# Designing a nanobody against an Alkalibacillus thioredoxin family protein

The target was a thioredoxin family protein from Alkalibacillus, possibly a single domain of it.

Target sequence: MSQTETLQSIEEVRAFVAENDHALLFISSQGCSVCSALWPRIQDELETYDNIALGYVDVDEVKEVSGEYLVFTAPITLVFQNQKEVMREDRFIRIEAFSEKMDLMLT

Starting nanobody, numbered sequentially along the chain: QVQLQESGGGLVQAGGSLRLSCAASGTIISYYDAGWYRQAPGKERELVAGIDVDGGTNYADSVKSRFTISRDNAKNTVYLQMNSLKPEDTAVYYCAATETGFGPSGYWGQGTQVTVSS

Here is the predicted structure of the unmutated complex.
Amino acid sequence: MSQTETLQSIEEVRAFVAENDHALLFISSQGCSVCSALWPRIQDELETYDNIALGYVDVDEVKEVSGEYLVFTAPITLVFQNQKEVMREDRFIRIEAFSEKMDLMLT
Amino acid sequence: QVQLQESGGGLVQAGGSLRLSCAASGTIISYYDAGWYRQAPGKERELVAGIDVDGGTNYADSVKSRFTISRDNAKNTVYLQMNSLKPEDTAVYYCAATETGFGPSGYWGQGTQVTVSS
Repeated sequence: MSQTETLQSIEEVRAFVAENDHALLFISSQGCSVCSALWPRIQDELETYDNIALGYVDVDEVKEVSGEYLVFTAPITLVFQNQKEVMREDRFIRIEAFSEKMDLMLT
Repeated sequence: QVQLQESGGGLVQAGGSLRLSCAASGTIISYYDAGWYRQAPGKERELVAGIDVDGGTNYADSVKSRFTISRDNAKNTVYLQMNSLKPEDTAVYYCAATETGFGPSGYWGQGTQVTVSS
């Protein structure tokens, strides 16, 4: 099963990406209804994998992520493989296409 | 290759205005989420304003109501109108753009200096 963390500092975000061969960052903001709807769907789609870590970040709490990861809007889903950003999706994410790409990456 | 070129920076007195331009080449800028960041000496780079592909905008609280981001598709350019400038707005301002999907995801301009004197 995938593991989920809430990350509360830029140091935690950097460590999270460094410590996992596959990492997903979900970047949310306060008051984002799309974020509240999308995050559970991302978790559900990846629930069965045990080789990816899922991290939740509130950009209003960890402002440094916007500059470090080029986050202009929320939600943003970032996927890292071996510390490199390999995929990025905004609020217009197509869940089926996303899931297919994740399955190819993780299996 | 996508290139972003900022212009319009300079020295201005507090209370004044500047308009920054970000001209894009090698792509159509309206296909990207785009925005303006700034970095003051000794501080982290921070988002100032963003504009998404459908025209939605957002702003840092510190600049809300004073700054306006816009896009002119005919000129392939993103703008930042900065009014009621304060000394704390002094920074290098960067234009940036991102695309979604697999592969390389972000582009930065070279930066333009804005200095607000008291």

All structures and effects described here came from computation, and none was measured in the laboratory.

## Round 1: D33K

The first replacement, D33K, reversed a charge in the binder's CDR1. The starting design had no reliable placement on the target, so D33 had no known partners. Predicted binding was weaker. The variant could not be placed either, which left the comparison uncertain and unexplained, and the starting design remained the incumbent.

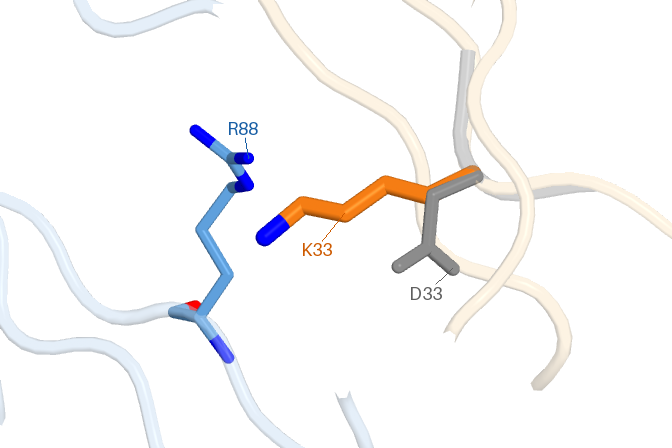
D33K near target R88, with the old side chain gray, the new one orange and target residues blue. Each close-up shows one of several predicted models, with close polar atoms joined by dashes; the text follows the consensus of the predictions, so the two can differ.

## Round 2: T98M

T98M lengthened a CDR3 side chain whose contacts were likewise unknown. Predicted binding became stronger, and the variant took over as incumbent. A credible complex emerged, with binder M98 resting against target L70, F72 and R88. Long, flexible and nonpolar, methionine probably reached a hydrophobic surface that threonine could not cover.

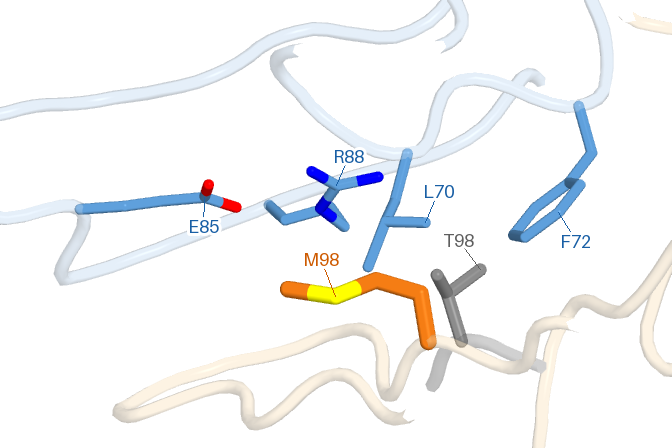
T98M with target L70, F72, E85 and R88.

## Round 3: G56A/G101V

G56A/G101V gave side chains to two binder glycines. G56 in CDR2 grazed target R91, while G101 in CDR3 made a backbone hydrogen bond with target R88. The pair gave weaker predicted binding and was dropped.

A56 still only brushed R91, but V101 lost contact. The backbone bond from binder G103 to target V86 also went, as did binder D54's contact with target F92. Disrupted backbone pairing was a plausible cause, although neither replacement was isolated here.

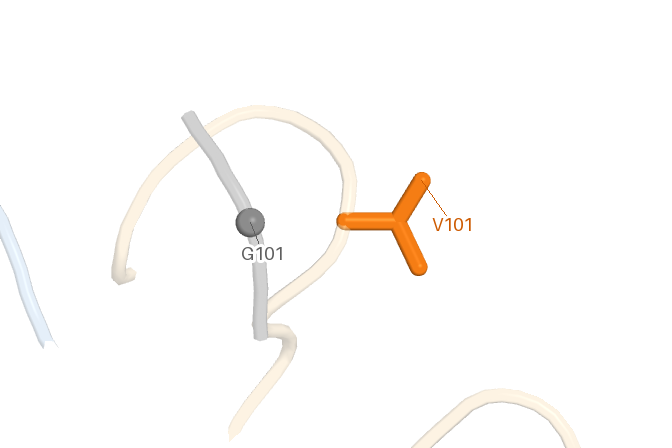
G101V, with no target residue close enough to draw.

## Round 4: D52Y/P104Y

D52Y/P104Y introduced two tyrosines. In CDR2, binder D52 formed a salt bridge with target R91, and in CDR3, P104 lay along target E85, V86, M87 and R88. Predicted binding was far weaker, and the complex could no longer be modelled with confidence. Losing the charge pair, losing proline's rigidity, or both could have been responsible.

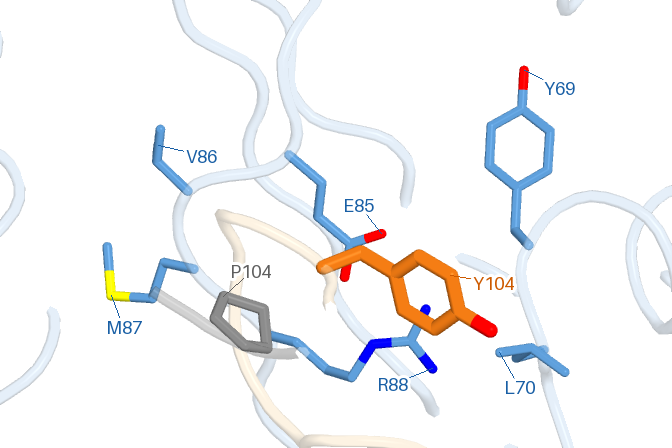
P104Y laid onto the earlier pose, with target Y69, L70 and E85 to R88.

## Round 5: A34D

A34D placed a carboxylate in CDR1, where the binder's alanine lightly touched target F72. The result was much weaker predicted binding, with no dependable pose. This position usually points into a nanobody's core, so a buried charge may have disturbed the support for the binding loops.

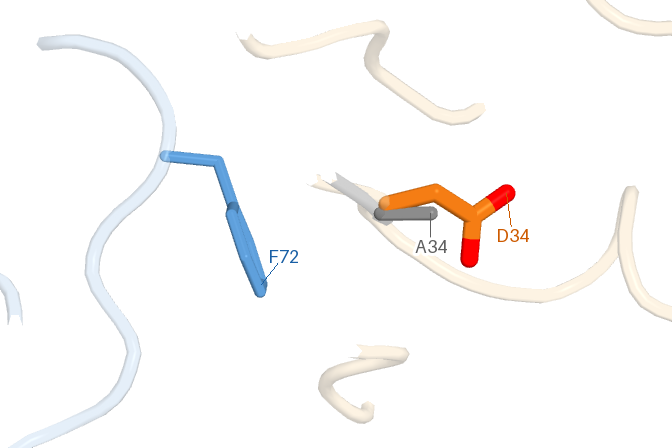
A34D laid onto the earlier pose, with target F72.

## Round 6: M98G

M98G removed the binder side chain that met target L70, F72 and R88. Predicted binding weakened sharply, and the nanobody lost its defined placement. Together with round 2, this suggested that position 98 needed nonpolar reach, which neither glycine nor threonine supplied.

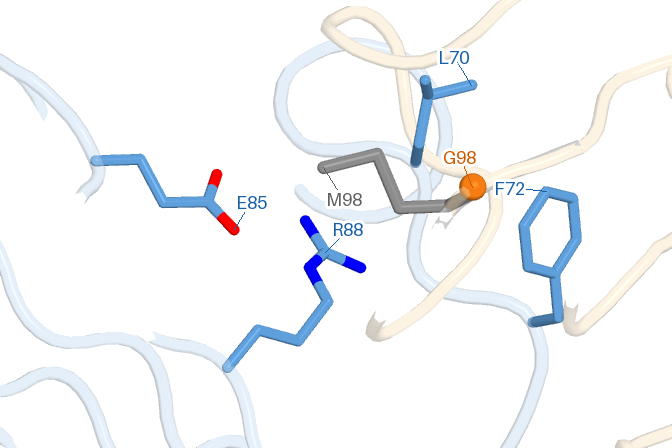
M98G laid onto the earlier pose, with target L70, F72, E85 and R88.

## Round 7: A34M

A34M put a larger, uncharged residue in place of the binder alanine that skimmed target F72. Binding was predicted to be far weaker, and no trustworthy complex resulted. Since aspartate and methionine both fared badly, limited room was a likelier explanation than charge alone.

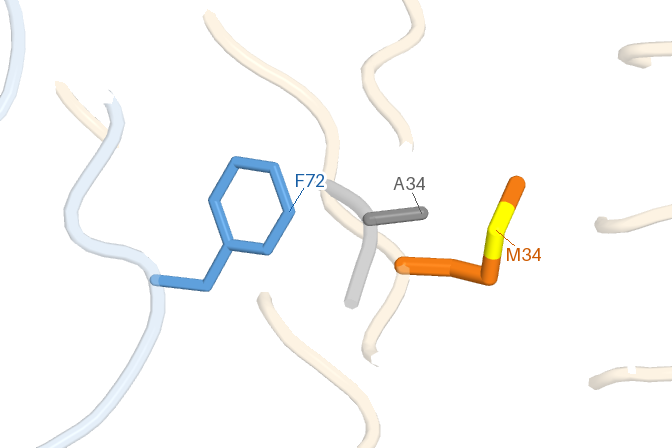
A34M with target F72.

## Round 8: D54Y

D54Y exchanged a CDR2 aspartate, which leaned on target F92, for an aromatic residue. With stronger predicted binding, this design became the incumbent.

Binder Y54 lay against target D90 and F92 and hydrogen-bonded to D90. A close approach between the like charges of binder D33 and target D90 also disappeared. Tyrosine probably suited this mixed surface by offering a ring to the phenylalanine and a hydroxyl to the carboxylate, while removing negative charge near an acidic residue.

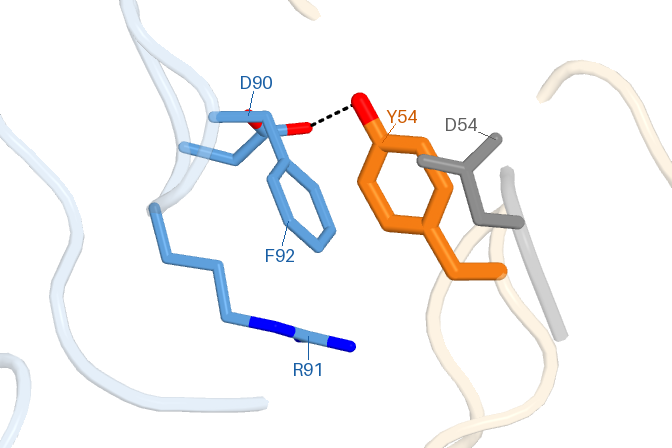
D54Y with target D90, R91 and F92.

## Round 9: G101V

G101V was next tried alone, at the binder glycine whose backbone bonded to target R88. Predicted binding came out weaker. V101 did not hold on to the target, binder G103 lost its backbone bond to target V86, and binder M98 left target F72. Glycine can adopt backbone angles that are costly for a branched residue, so valine probably distorted the loop.

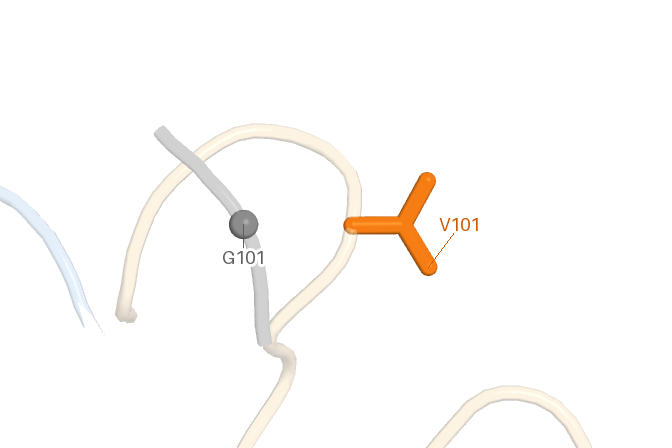
G101V, with no target residue near enough to show.

## Round 10: P104H

P104H replaced the CDR3 proline that sat against target E85, V86 and R88. This made predicted binding far weaker.

Locally, H104 looked attractive: it kept those partners, reached target M87 and hydrogen-bonded to E85, while binder F102 met target K101. However, binder Y54 let go of target D90, and binder T100 of target R88. Proline may have held the loop in a shape that served the wider interface, a benefit the new contacts could not replace.

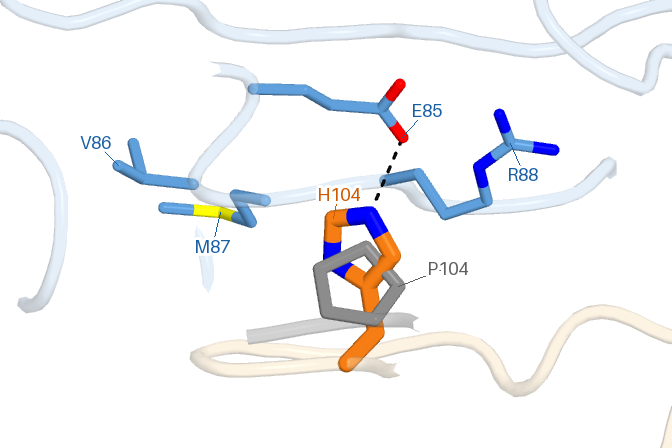
P104H with target E85, V86, M87 and R88.

## Round 11: D33E/G101D

D33E/G101D lengthened the CDR1 acid that contacted target F72 and added a charge at the glycine paired with target R88. Much weaker binding was predicted for the combination.

Binder E33 still met F72 but came close to target D90, a like charge, and D101 made no lasting contact. Binder Y54 lost D90, and binder M98 lost F72. Repulsion and a distorted CDR3 were both plausible, and their shares could not be separated.

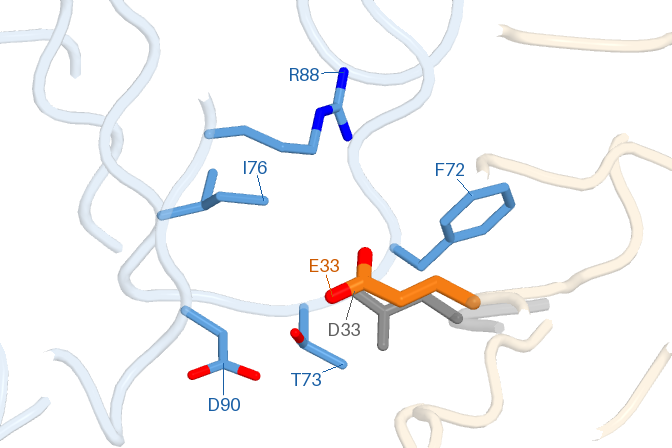
D33E with target F72, T73, I76, R88 and D90.

## Round 12: G103N

G103N altered the other CDR3 glycine, whose backbone bonded to target V86. Predicted binding was stronger, and the replacement joined the incumbent.

N103 kept that bond, and binder Y37, in the framework, gained a hydrogen bond to target S66. Asparagine tolerates many of the backbone shapes open to glycine and may have steadied the loop, but its own contacts did not explain the gain.

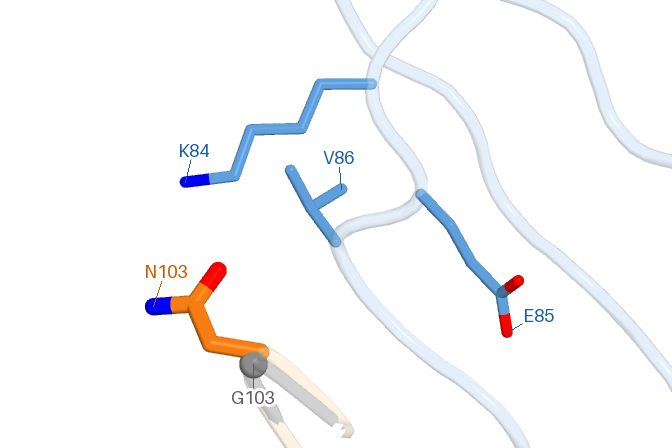
G103N with target K84, E85 and V86.

## Round 13: T100N

T100N swapped one polar CDR3 residue for another where the binder pressed against target R88. Predicted binding fell to a far weaker level, and the pose became unreliable. Threonine's branched shape and methyl group may have fitted the arginine's aliphatic stem, or favored an extended backbone, better than asparagine could.

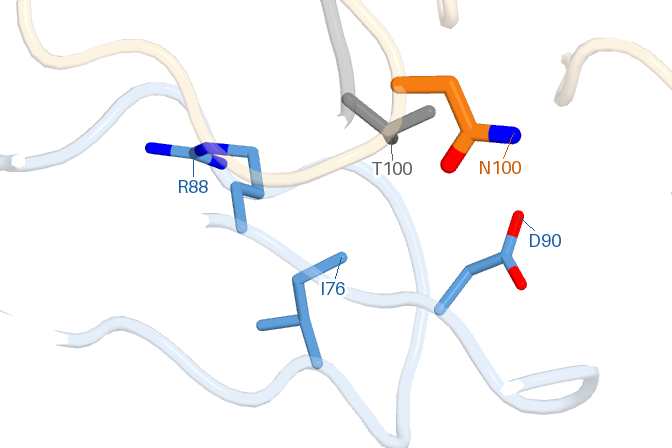
T100N laid onto the earlier pose, with target I76, R88 and D90.

## Round 14: Y54M

Y54M replaced the binder tyrosine that contacted target F92 and hydrogen-bonded to target D90. The variant was predicted to bind much more weakly and had no convincing placement. Methionine was evidently not enough: the site seemed to reward the ring, the hydroxyl or both, beyond simple removal of the original negative charge.

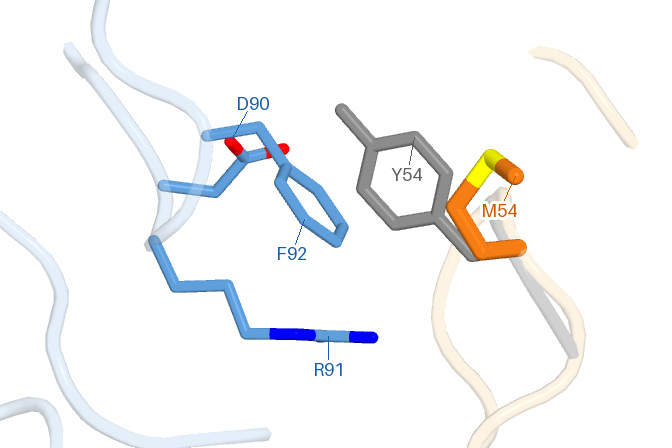
Y54M laid onto the earlier pose, with target D90, R91 and F92.

## Round 15: G101Y

G101Y put a large ring on the binder residue that paired its backbone with target R88. Far weaker predicted binding followed, without a well-defined complex. Along with the valine result, this pointed to a need for glycine's flexibility or small size.

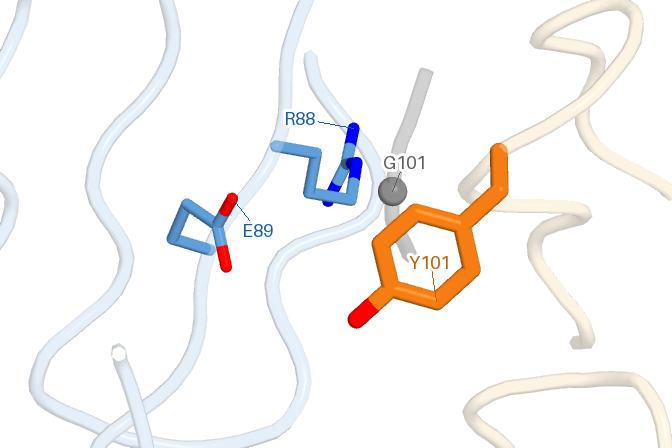
G101Y with target R88 and E89.

## Round 16: A96S

A96S added a hydroxyl at the base of CDR3, where the binder's alanine contacted target F72. Small as the replacement was, predicted binding was far weaker.

S96 lost that contact and the nanobody shifted. Binder Y37 gave up its hydrogen bond to target S66 and its contact with target G67, and binder Y54 no longer bonded to target D90. A polar group was probably unwelcome in the nonpolar surroundings of F72.

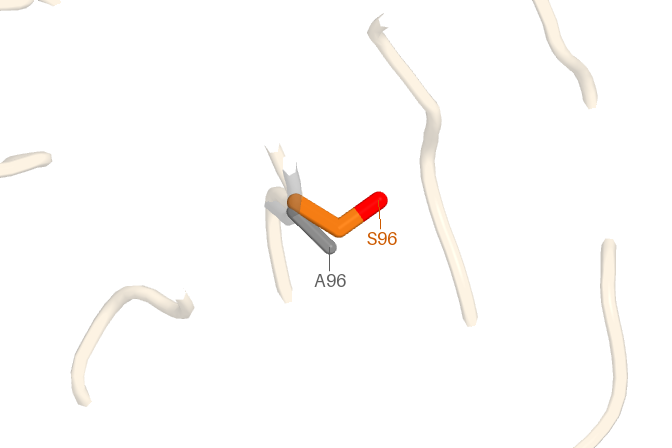
A96S, with no target residue close enough to draw.

## Round 17: G101V/P104W

G101V/P104W changed both the binder glycine bonded to target R88 and the proline beside target E85, V86 and R88. Together they weakened predicted binding greatly.

W104 lay against target V86, M87 and R88, but V101 was disengaged. Binder N103 lost its backbone bond to V86, binder T100 left R88, and binder Y37 lost a hydrogen bond to the backbone of target V71. Valine had already been unfavorable alone; tryptophan may have added to the damage but was never tested separately.

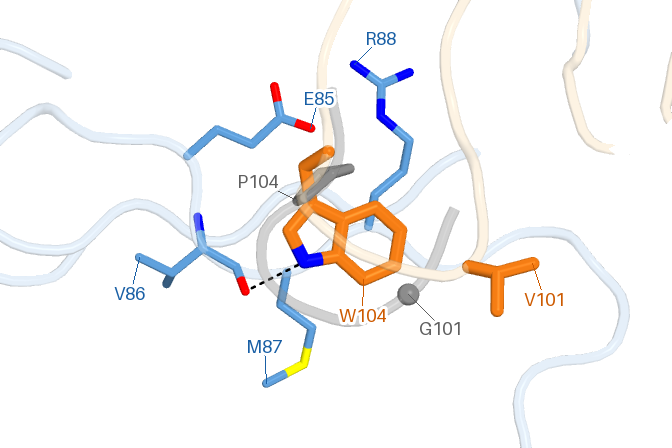
G101V/P104W with target E85, V86, M87 and R88.

## Round 18: A97S

A97S introduced a hydroxyl at a CDR3 alanine that only brushed target L70 and F72. Predicted binding proved much weaker. S97 had no consistent partner, binder Y37 lost its bond to target S66, and binder Y54 separated from target D90. Such a light original contact hardly explained these losses, so serine may have disturbed the base of the loop.

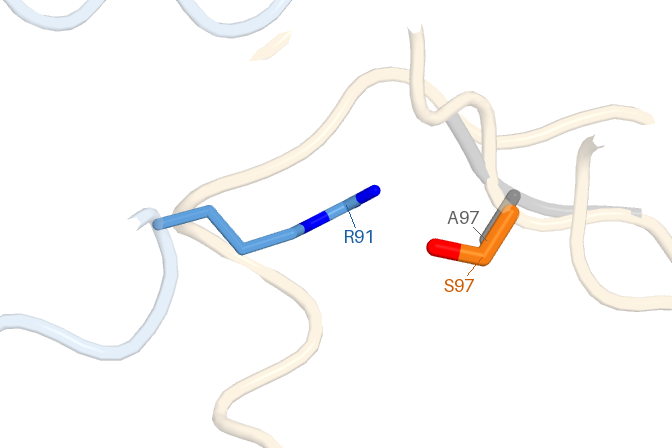
A97S with target R91.

## Round 19: G56L/F102L

G56L/F102L placed leucines in CDR2 and CDR3. Binder G56 had no persistent target partner, and binder F102 just grazed target V86. The pair produced stronger predicted binding and was kept.

L56 now rested on target R91, and L102 on target M87. Leucine plausibly suited both the arginine's hydrocarbon stem and the nonpolar methionine, but neither replacement could be credited individually.

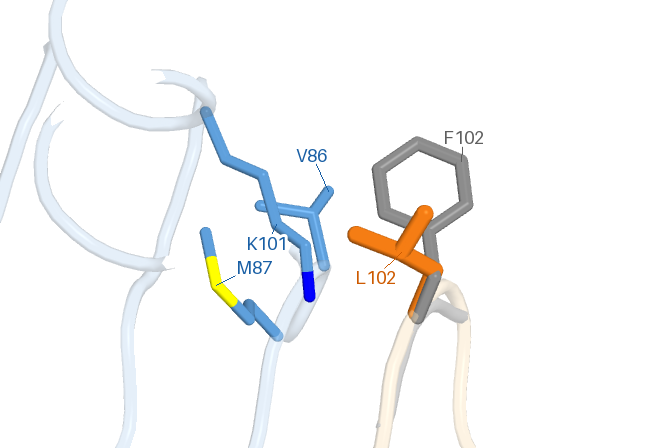
F102L with target V86, M87 and K101.

## What the predictions favor

The best design overall carried D54Y/G56L/T98M/F102L/G103N. It had a confidently modelled interface and far stronger predicted binding than the start.

Final sequence: QVQLQESGGGLVQAGGSLRLSCAASGTIISYYDAGWYRQAPGKERELVAGIDVYGLTNYADSVKSRFTISRDNAKNTVYLQMNSLKPEDTAVYYCAAMETGLNPSGYWGQGTQVTVSS

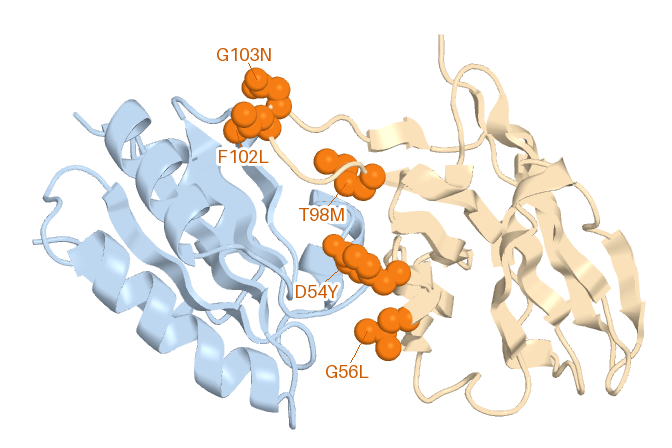
The final complex, with the target pale blue, the binder pale orange and side chains that differ from the start as orange spheres.

The predictions favor nonpolar cover for target L70 and F72. Binder M98 and W108 met L70, while D33, L47 and A96 met F72, and Y37 touched both. Long methionine was preferred at binder position 98, and alanine at 34, 96 and 97. Around this patch, binder Y37 hydrogen-bonded to target S66 and the V71 backbone, binder N58 bonded to the F72 backbone, and binder E44 contacted target E64, although these binder positions were never varied.

Along the target strand from E85 to R88, the models favor a CDR3 shaped for backbone pairing, with binder G101 bonded to R88 and N103 to V86, flanked by T100 and P104. At the target loop from D90 to F92, they favor tyrosine at binder position 54. Leucines at binder positions 56 and 102, facing target R91 and M87, were supported only as a pair.

The predictions argue against giving binder position 101 a side chain, replacing P104 with a bulky ring, enlarging A34, or adding hydroxyls at 96 and 97. More tentatively, they discourage bringing acidic groups close to target D90.